Designing a nanobody against a bacterial DUF5348 protein

The starting design is a 119-residue nanobody that sets all three binding loops, CDR1 to CDR3, against a bacterial DUF5348 domain-containing protein.

Target sequence: MREGRLGYNCENGRYGLLSMDLWIDTEFHCGECMEVLVDDQWVKTRMEMNLAREWYLVGTPYCGDLEYVRARIPE

Starting nanobody: QGQLVESGGGLVQPGGSLRLSCADAGSLFSSSTLAWYRQAPGKERELVARINSNGRTNYADFVKGRFTISRDNAKSTLYLQMNSLKPEDTAMYYCARRWAGGFEVIEYWGQGTRVTVSA

Predicted structure:
Amino acid sequence: MREGRLGYNCENGRYGLLSMDLWIDTEFHCGECMEVLVDDQWVKTRMEMNLAREWYLVGTPYCGDLEYVRARIPE
Amino acid sequence: QGQLVESGGGLVQPGGSLRLSCADAGSLFSSSTLAWYRQAPGKERELVARINSNGRTNYADFVKGRFTISRDNAKSTLYLQMNSLKPEDTAMYYCARRWAGGFEVIEYWGQGTRVTVSA
Repeated sequence: MREGRLGYNCENGRYGLLSMDLWIDTEFHCGECMEVLVDDQWVKTRMEMNLAREWYLVGTPYCGDLEYVRARIPE
Repeated sequence: QGQLVESGGGLVQPGGSLRLSCADAGSLFSSSTLAWYRQAPGKERELVARINSNGRTNYADFVKGRFTISRDNAKSTLYLQMNSLKPEDTAMYYCARRWAGGFEVIEYWGQGTRVTVSA
């Protein structure tokens, strides 16, 4: 698993994954799966955007502003 | 839905200050996006301020620097410091916690606390 934090990428209007302030994935699309940290537990989730153009992580409290959410993806 | 309890409302003169509190008995407080909304008589609820899990904030335009949202994760408590209050700020104030469903963002609301600003 490659671990980092979510950050908004203003060049493409999507969230990506950063490790040590370097992009390791510049963009996630709707339907992409990942794991995110919720109350010290890794939770499987999916990136989505609603009709109001809010990005959110299904089945978590993370919605609207996903900056700095701890996330990890397969290598 | 009875996990959010607001307090700190009251009667205050224009220019005065109040500090609202919202206690959250839920287990996901530290990870939650939290918000204050208000509803004046005859009007729809409107967003006042929002704070995410990492402390980033967003304010409605009418706030104009008068209110400050904050959170204390150790006490599982959300705050709204309200300064320079105007009669237009008279409303029921609600705290809310957000959750990401499969197709929509869902909000859970408290019972509200009344703020009245009058001479």

Numbering is sequential along each chain, not by an antibody scheme. CDR1 meets target Asp39 and Tyr62, while CDR2 lies against target Asp65, Glu67 and Tyr68. CDR3 covers the target's Gly59–Pro61 loop segment and reaches its strand residues Glu54 and Tyr56. All structures and shifts in binding described here are predictions, not measurements. Each step modifies the incumbent, the best design so far, and changes always name binder residues.

1. Q: What does Asn52Phe do in CDR2? A: It is predicted to strengthen binding and is kept. A hydrogen bond to target Asp65 gives way to a ring lying against target Gly64 and Asp65. Glycine leaves its backbone accessible, which may suit a flat side chain.

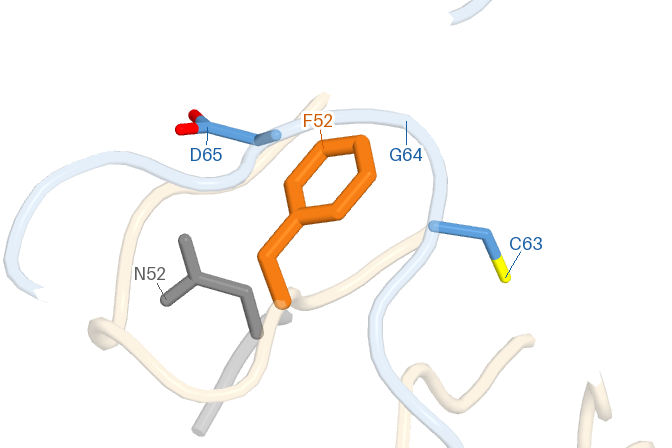
Asn52Phe near target Gly64 and Asp65, with the old side chain gray, the new one orange and the target blue. Throughout, dashed lines are the polar contacts of just the one model drawn; the text follows the consensus of the predictions, so the two can differ.

2. Q: How does Ser27Thr fare in CDR1? A: It ranks about level, so the incumbent stays. Either residue only grazes target Asp39, apparently leaving the added methyl little to do.

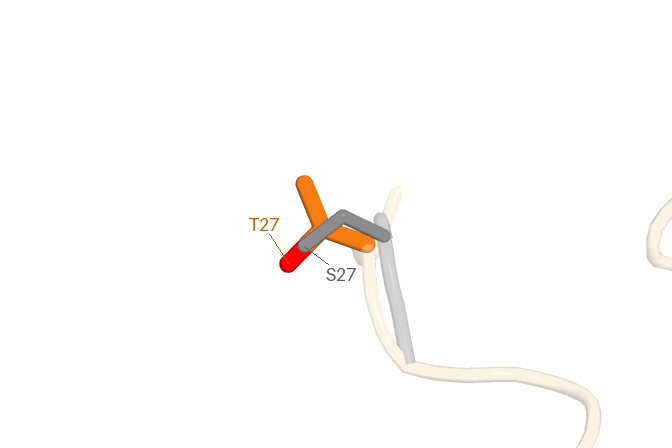
Ser27Thr, with no target residue near enough to draw.

3. Q: What follows from Ser30Thr/Arg98Gly? A: The pair ranks far lower and is dropped. The variant cannot be placed reliably on the target. Previously Ser30 hydrogen-bonds to target Asp39 and Arg98 forms a salt bridge with target Glu54; losing that charge pair is a plausible cause, though not an isolated one.

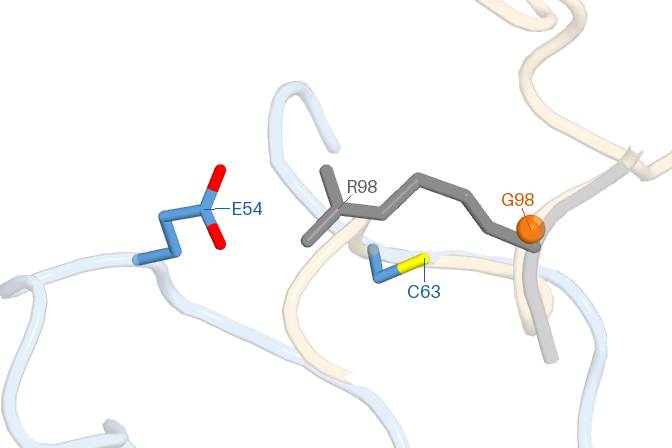
Arg98Gly overlaid on the earlier pose, near target Glu54 and Cys63.

4. Q: What about Ala100His in CDR3? A: It is expected to hurt greatly and is discarded. Ala100 rests on target Tyr56 and pairs its backbone with those of target Gly59 and Thr60. Histidine yields no dependable arrangement, suggesting that this close approach needs a small residue.

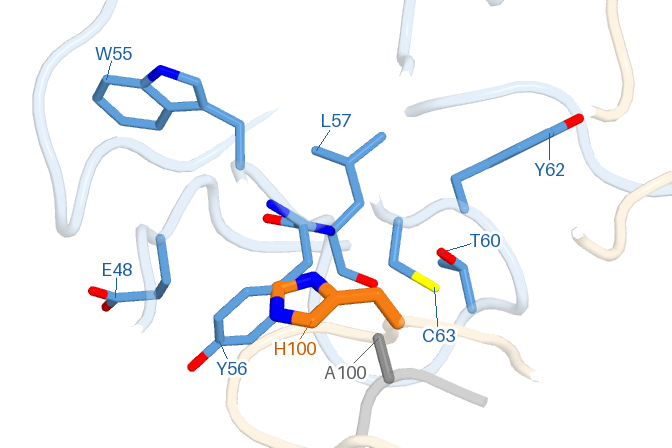
Ala100His overlaid on the earlier pose, near target Tyr56, Leu57 and Thr60.

5. Q: Where does Ser31Val/Thr33Arg rank? A: Far below the incumbent, with its placement uncertain. The changes remove hydroxyls from two hydrogen-bonding residues: Ser31 reaches target Asp39 and Tyr62, and Thr33 the backbone of target Cys63. Arginine may be too long here, but the effects cannot be separated.

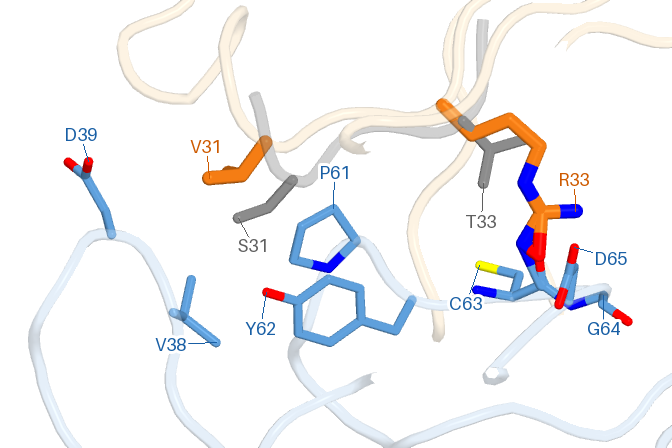
Ser31Val/Thr33Arg near target Asp39, Tyr62 and Cys63.

6. Q: What does Thr33Ser/Phe52Tyr do? A: It ranks higher and becomes the incumbent. Tyr52 keeps the ring against target Gly64 and Asp65, while Ser33 loses threonine's hydrogen bond to target Cys63. These contacts do not explain the gain.

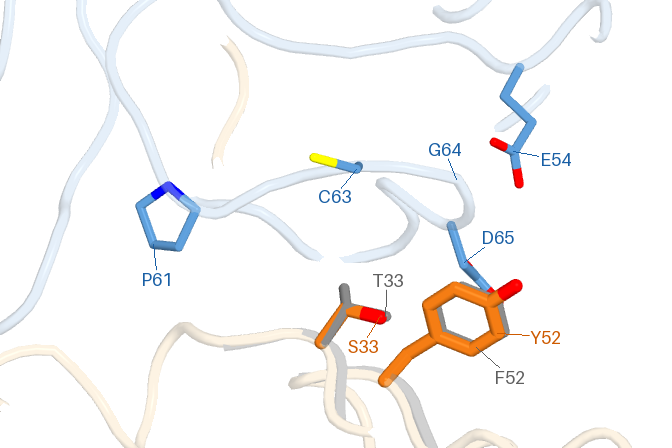
Thr33Ser/Phe52Tyr near target Cys63, Gly64 and Asp65.

7. Q: How does Leu28Arg/Trp99Ser/Ala100Asp/Phe103Thr fare? A: Predicted binding weakens sharply, and the set is dropped. No credible complex emerges. Leu28 and Trp99 normally both touch target Pro61, so losing that nonpolar cover may matter, as may a charge in Ala100's snug position.

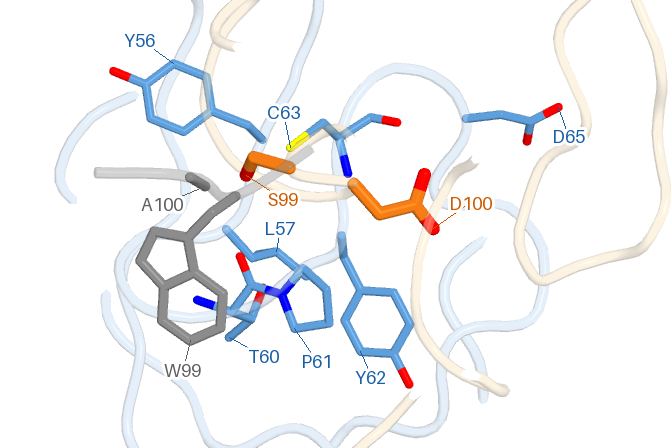
Trp99Ser and Ala100Asp overlaid on the earlier pose, near target Tyr56, Thr60 and Pro61.

8. Q: What happens with Ser53Trp in CDR2? A: It ranks lower, so the incumbent stands. Where serine only brushes target Tyr62, tryptophan lies against target Tyr62, Tyr68 and Val69 and bonds to the backbone of target Asp65. However, binder Ser31 loses its hydrogen bonds to target Asp39 and Tyr62, and binder Ala100 its bond to target Gly59. Those losses may outweigh the added packing.

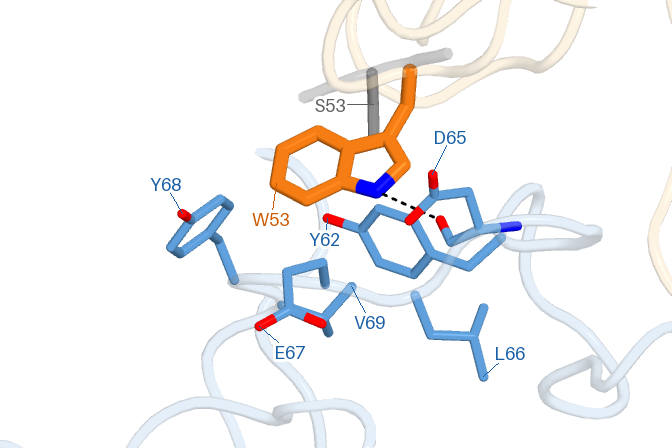
Ser53Trp near target Tyr62, Asp65, Tyr68 and Val69.

9. Q: What about Leu28Phe/Ser31Lys/Arg98Asn/Val105Thr? A: This is expected to hurt badly and is rejected. With no trustworthy fit, the cause is unclear. Candidates include losing Arg98's salt bridge to target Glu54 and crowding target Asp39 and Pro61 with larger CDR1 residues.

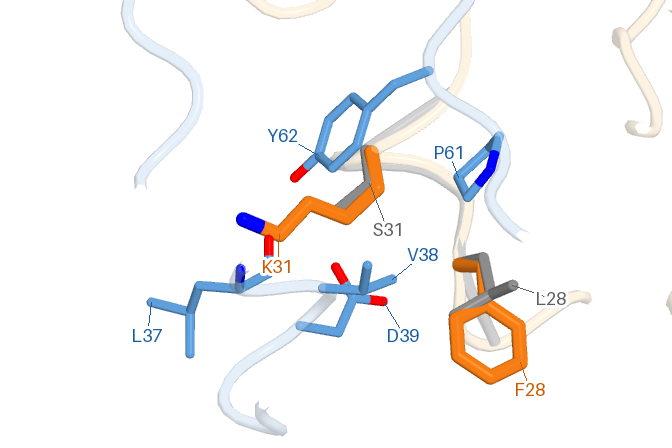
Leu28Phe and Ser31Lys overlaid on the earlier pose, near target Asp39, Pro61 and Tyr62.

10. Q: What follows from Ser31Ile/Tyr52Phe/Ser53Trp/Gly102Glu? A: Binding is predicted to strengthen, and all four carry forward. Ile31 trades hydrogen bonds for nonpolar contact with target Val38, Pro61 and Tyr62, while Phe52 sits as tyrosine did. Trp53 again reaches target Tyr62, Tyr68 and Val69, and Glu102 adds a salt bridge to target Arg46. Perhaps tryptophan fits once position 31 no longer depends on hydrogen bonds, but no single change can take the credit.

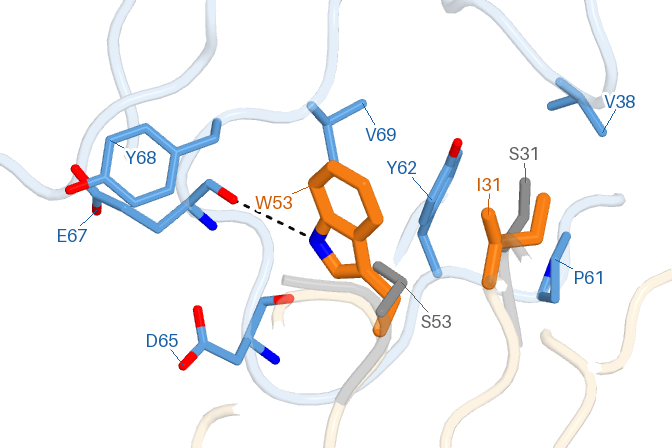
Ser31Ile and Ser53Trp near target Val38, Pro61, Tyr62 and Tyr68.

11. Q: Where does Asn54Arg/Val105Phe rank? A: About even with the incumbent, which stays. Arg54 exchanges hydrogen bonds to target Asp65 and Glu67 for contact with target Tyr68. Phe105 keeps valine's partners and also touches target Glu54, so gains and losses may cancel.

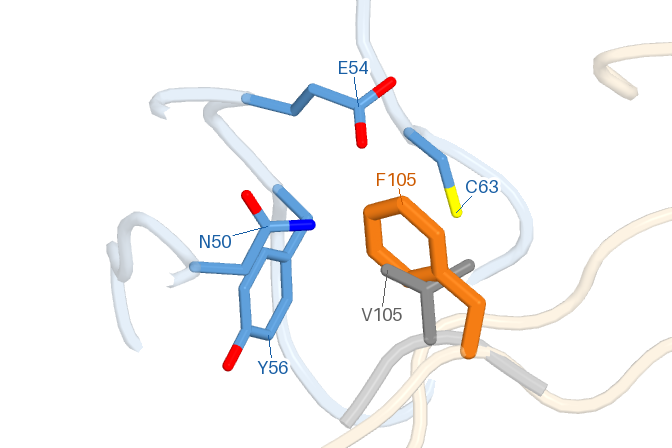
Val105Phe near target Glu54, Tyr56 and Cys63.

12. Q: What does Arg50Tyr do in CDR2? A: It ranks far lower and is dropped. Arg50 has no consistent target partner, yet the variant cannot be positioned with confidence. Direct contacts offer no explanation.

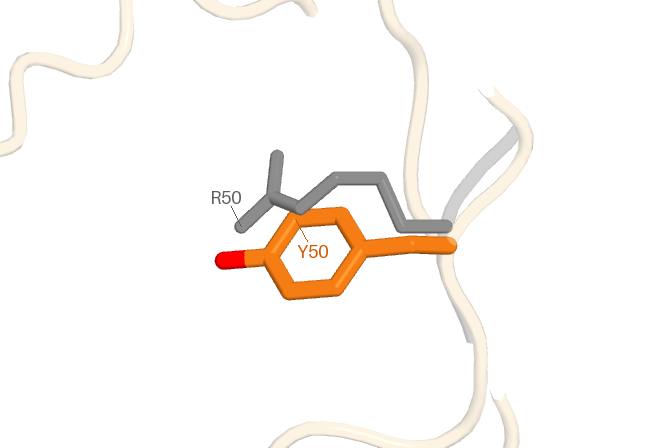
Arg50Tyr, with no target residue near enough to draw.

13. Q: How does Trp99Gln fare in CDR3? A: It is predicted to weaken binding, so Trp99 stays. The indole covers target Gly59, Thr60 and Pro61, which glutamine merely skims. This stretch seems to favor a broad ring.

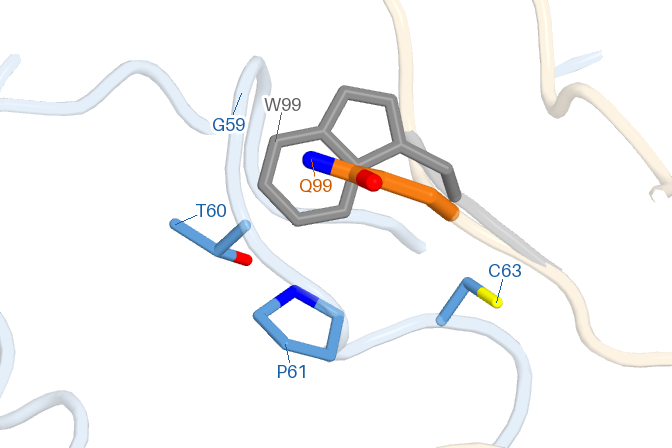
Trp99Gln near target Gly59, Thr60, Pro61 and Cys63.

14. Q: What about Arg50Lys/Asn58Asp? A: The pair is expected to help and joins the incumbent. Lys50 makes a salt bridge with target Glu54 that arginine did not, while position 58 still lacks a stable partner. The bridge is a likely contributor, although neither change is tested alone.

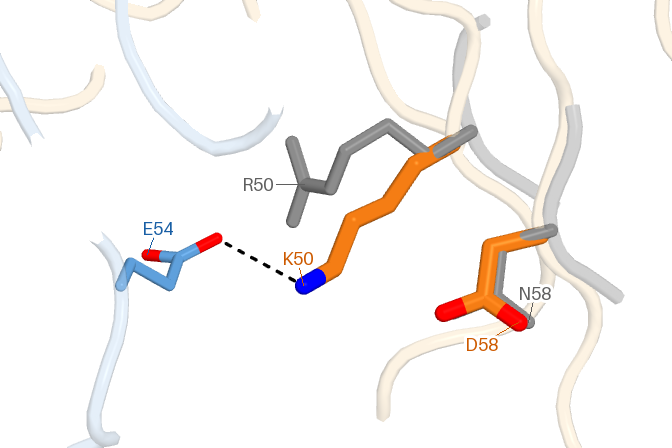
Arg50Lys/Asn58Asp with target Glu54.

15. Q: What happens with Arg98Asn/Phe103Tyr? A: It ranks far lower and is discarded. Asn98 touches target Cys63 but loses the salt bridge to target Glu54, whereas position 103 keeps its backbone bond to target Tyr56. Binder Lys50 apparently cannot stand in for Arg98.

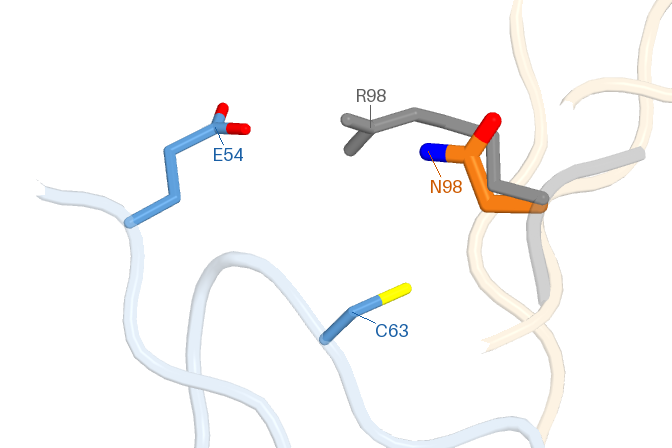
Arg98Asn near target Glu54 and Cys63.

16. Q: What does Trp99Gln do in the present incumbent? A: Predicted binding weakens greatly this time, and tryptophan remains. Its cover of target Gly59 to Pro61 shrinks to a glancing touch on Thr60, again suggesting that the ring's area matters.

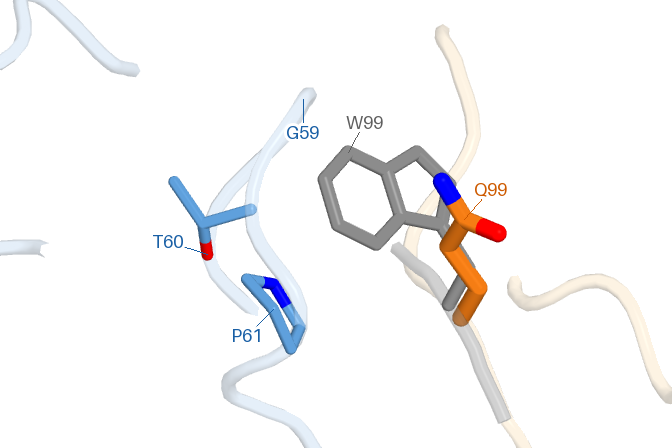
Trp99Gln near target Gly59, Thr60 and Pro61.

17. Q: Where does Ser33Arg/Phe52Asn/Arg98Ile/Glu104Val rank? A: Far lower, so none is kept. The model finds no convincing placement. The set removes the ring on target Gly64 and Arg98's bridge to target Glu54, and replaces the small residue bonded to target Cys63; any of these could contribute.

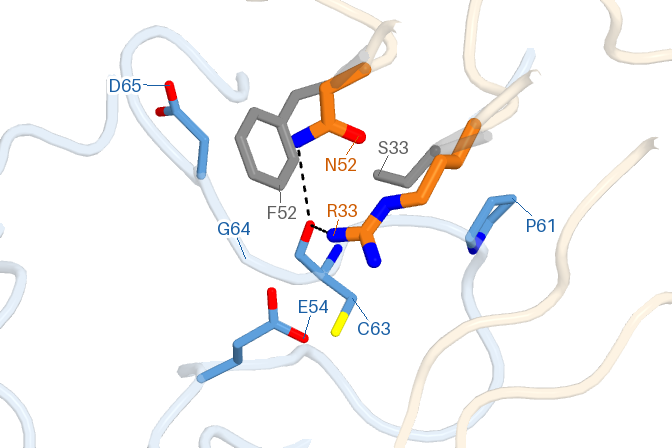
Ser33Arg and Phe52Asn near target Cys63, Gly64 and Asp65.

18. Q: How does Asn54Ser/Trp99Tyr fare? A: It is expected to hurt and is set aside. Tyr99 still covers target Gly59 to Pro61 and adds a hydrogen bond to Gly59. Ser54 keeps the bond to target Asp65 but loses that to target Glu67. Binder Ser33 and Glu104 also lose hydrogen bonds, so the cost may be spread out.

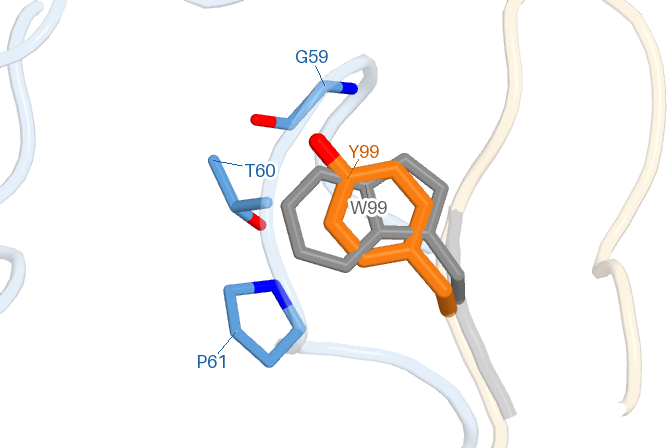
Trp99Tyr near target Gly59, Thr60 and Pro61.

19. Q: What follows from Gly101Leu in CDR3? A: It ranks far lower, and glycine stays. Both residues make only faint contact with target Tyr56 and Val58, which does not explain the drop. The loop may need a backbone shape that glycine adopts more easily.

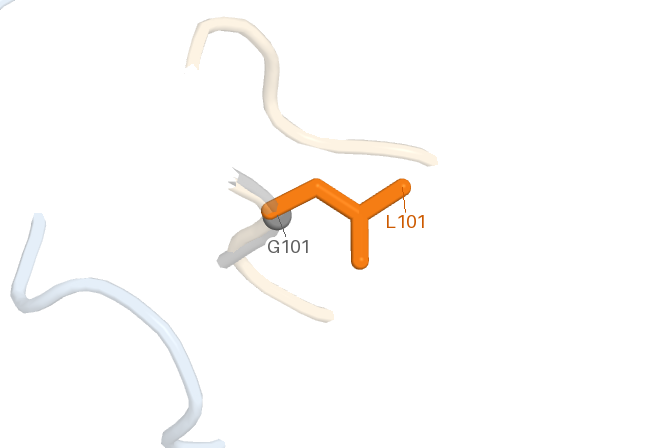
Gly101Leu, with no target residue near enough to draw.

The best design comes from step 14 and carries Ser31Ile/Thr33Ser/Arg50Lys/Asn52Phe/Ser53Trp/Asn58Asp/Gly102Glu. It ranks far higher than the start, and its interface is predicted with confidence.

Final nanobody: QGQLVESGGGLVQPGGSLRLSCADAGSLFSISSLAWYRQAPGKERELVAKIFWNGRTDYADFVKGRFTISRDNAKSTLYLQMNSLKPEDTAMYYCARRWAGEFEVIEYWGQGTRVTVSA

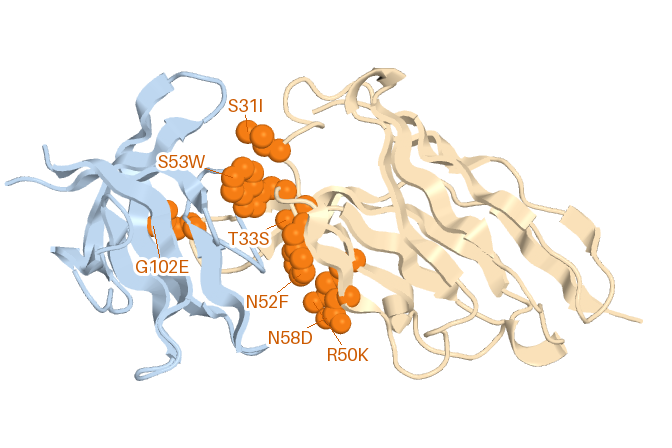
The final complex, with the target pale blue, the binder pale orange and side chains that differ from the start as orange spheres.

The predictions favor a binder that covers the target's surface from Gly59 to Val69 with rings: tryptophan at binder position 99, phenylalanine or tyrosine at 52, and tryptophan at 53, though only in a combination that includes Ile31. Around these, they favor complementary charges, with binder Arg98 and Lys50 facing target Glu54 and binder Glu102 facing target Arg46. Binder Ser33 and Asn54 supply hydrogen bonds to the target's backbone, while binder Leu28 and Val105 add nonpolar contact.

They also favor keeping binder Ala100 and Gly101 small, where CDR3 runs close to the target's backbone. The changes to avoid are bulk at those two positions, glutamine at 99 and tyrosine at 50. Replacing Arg98 or putting arginine at 33 also looks unfavorable, although both are seen only alongside other changes.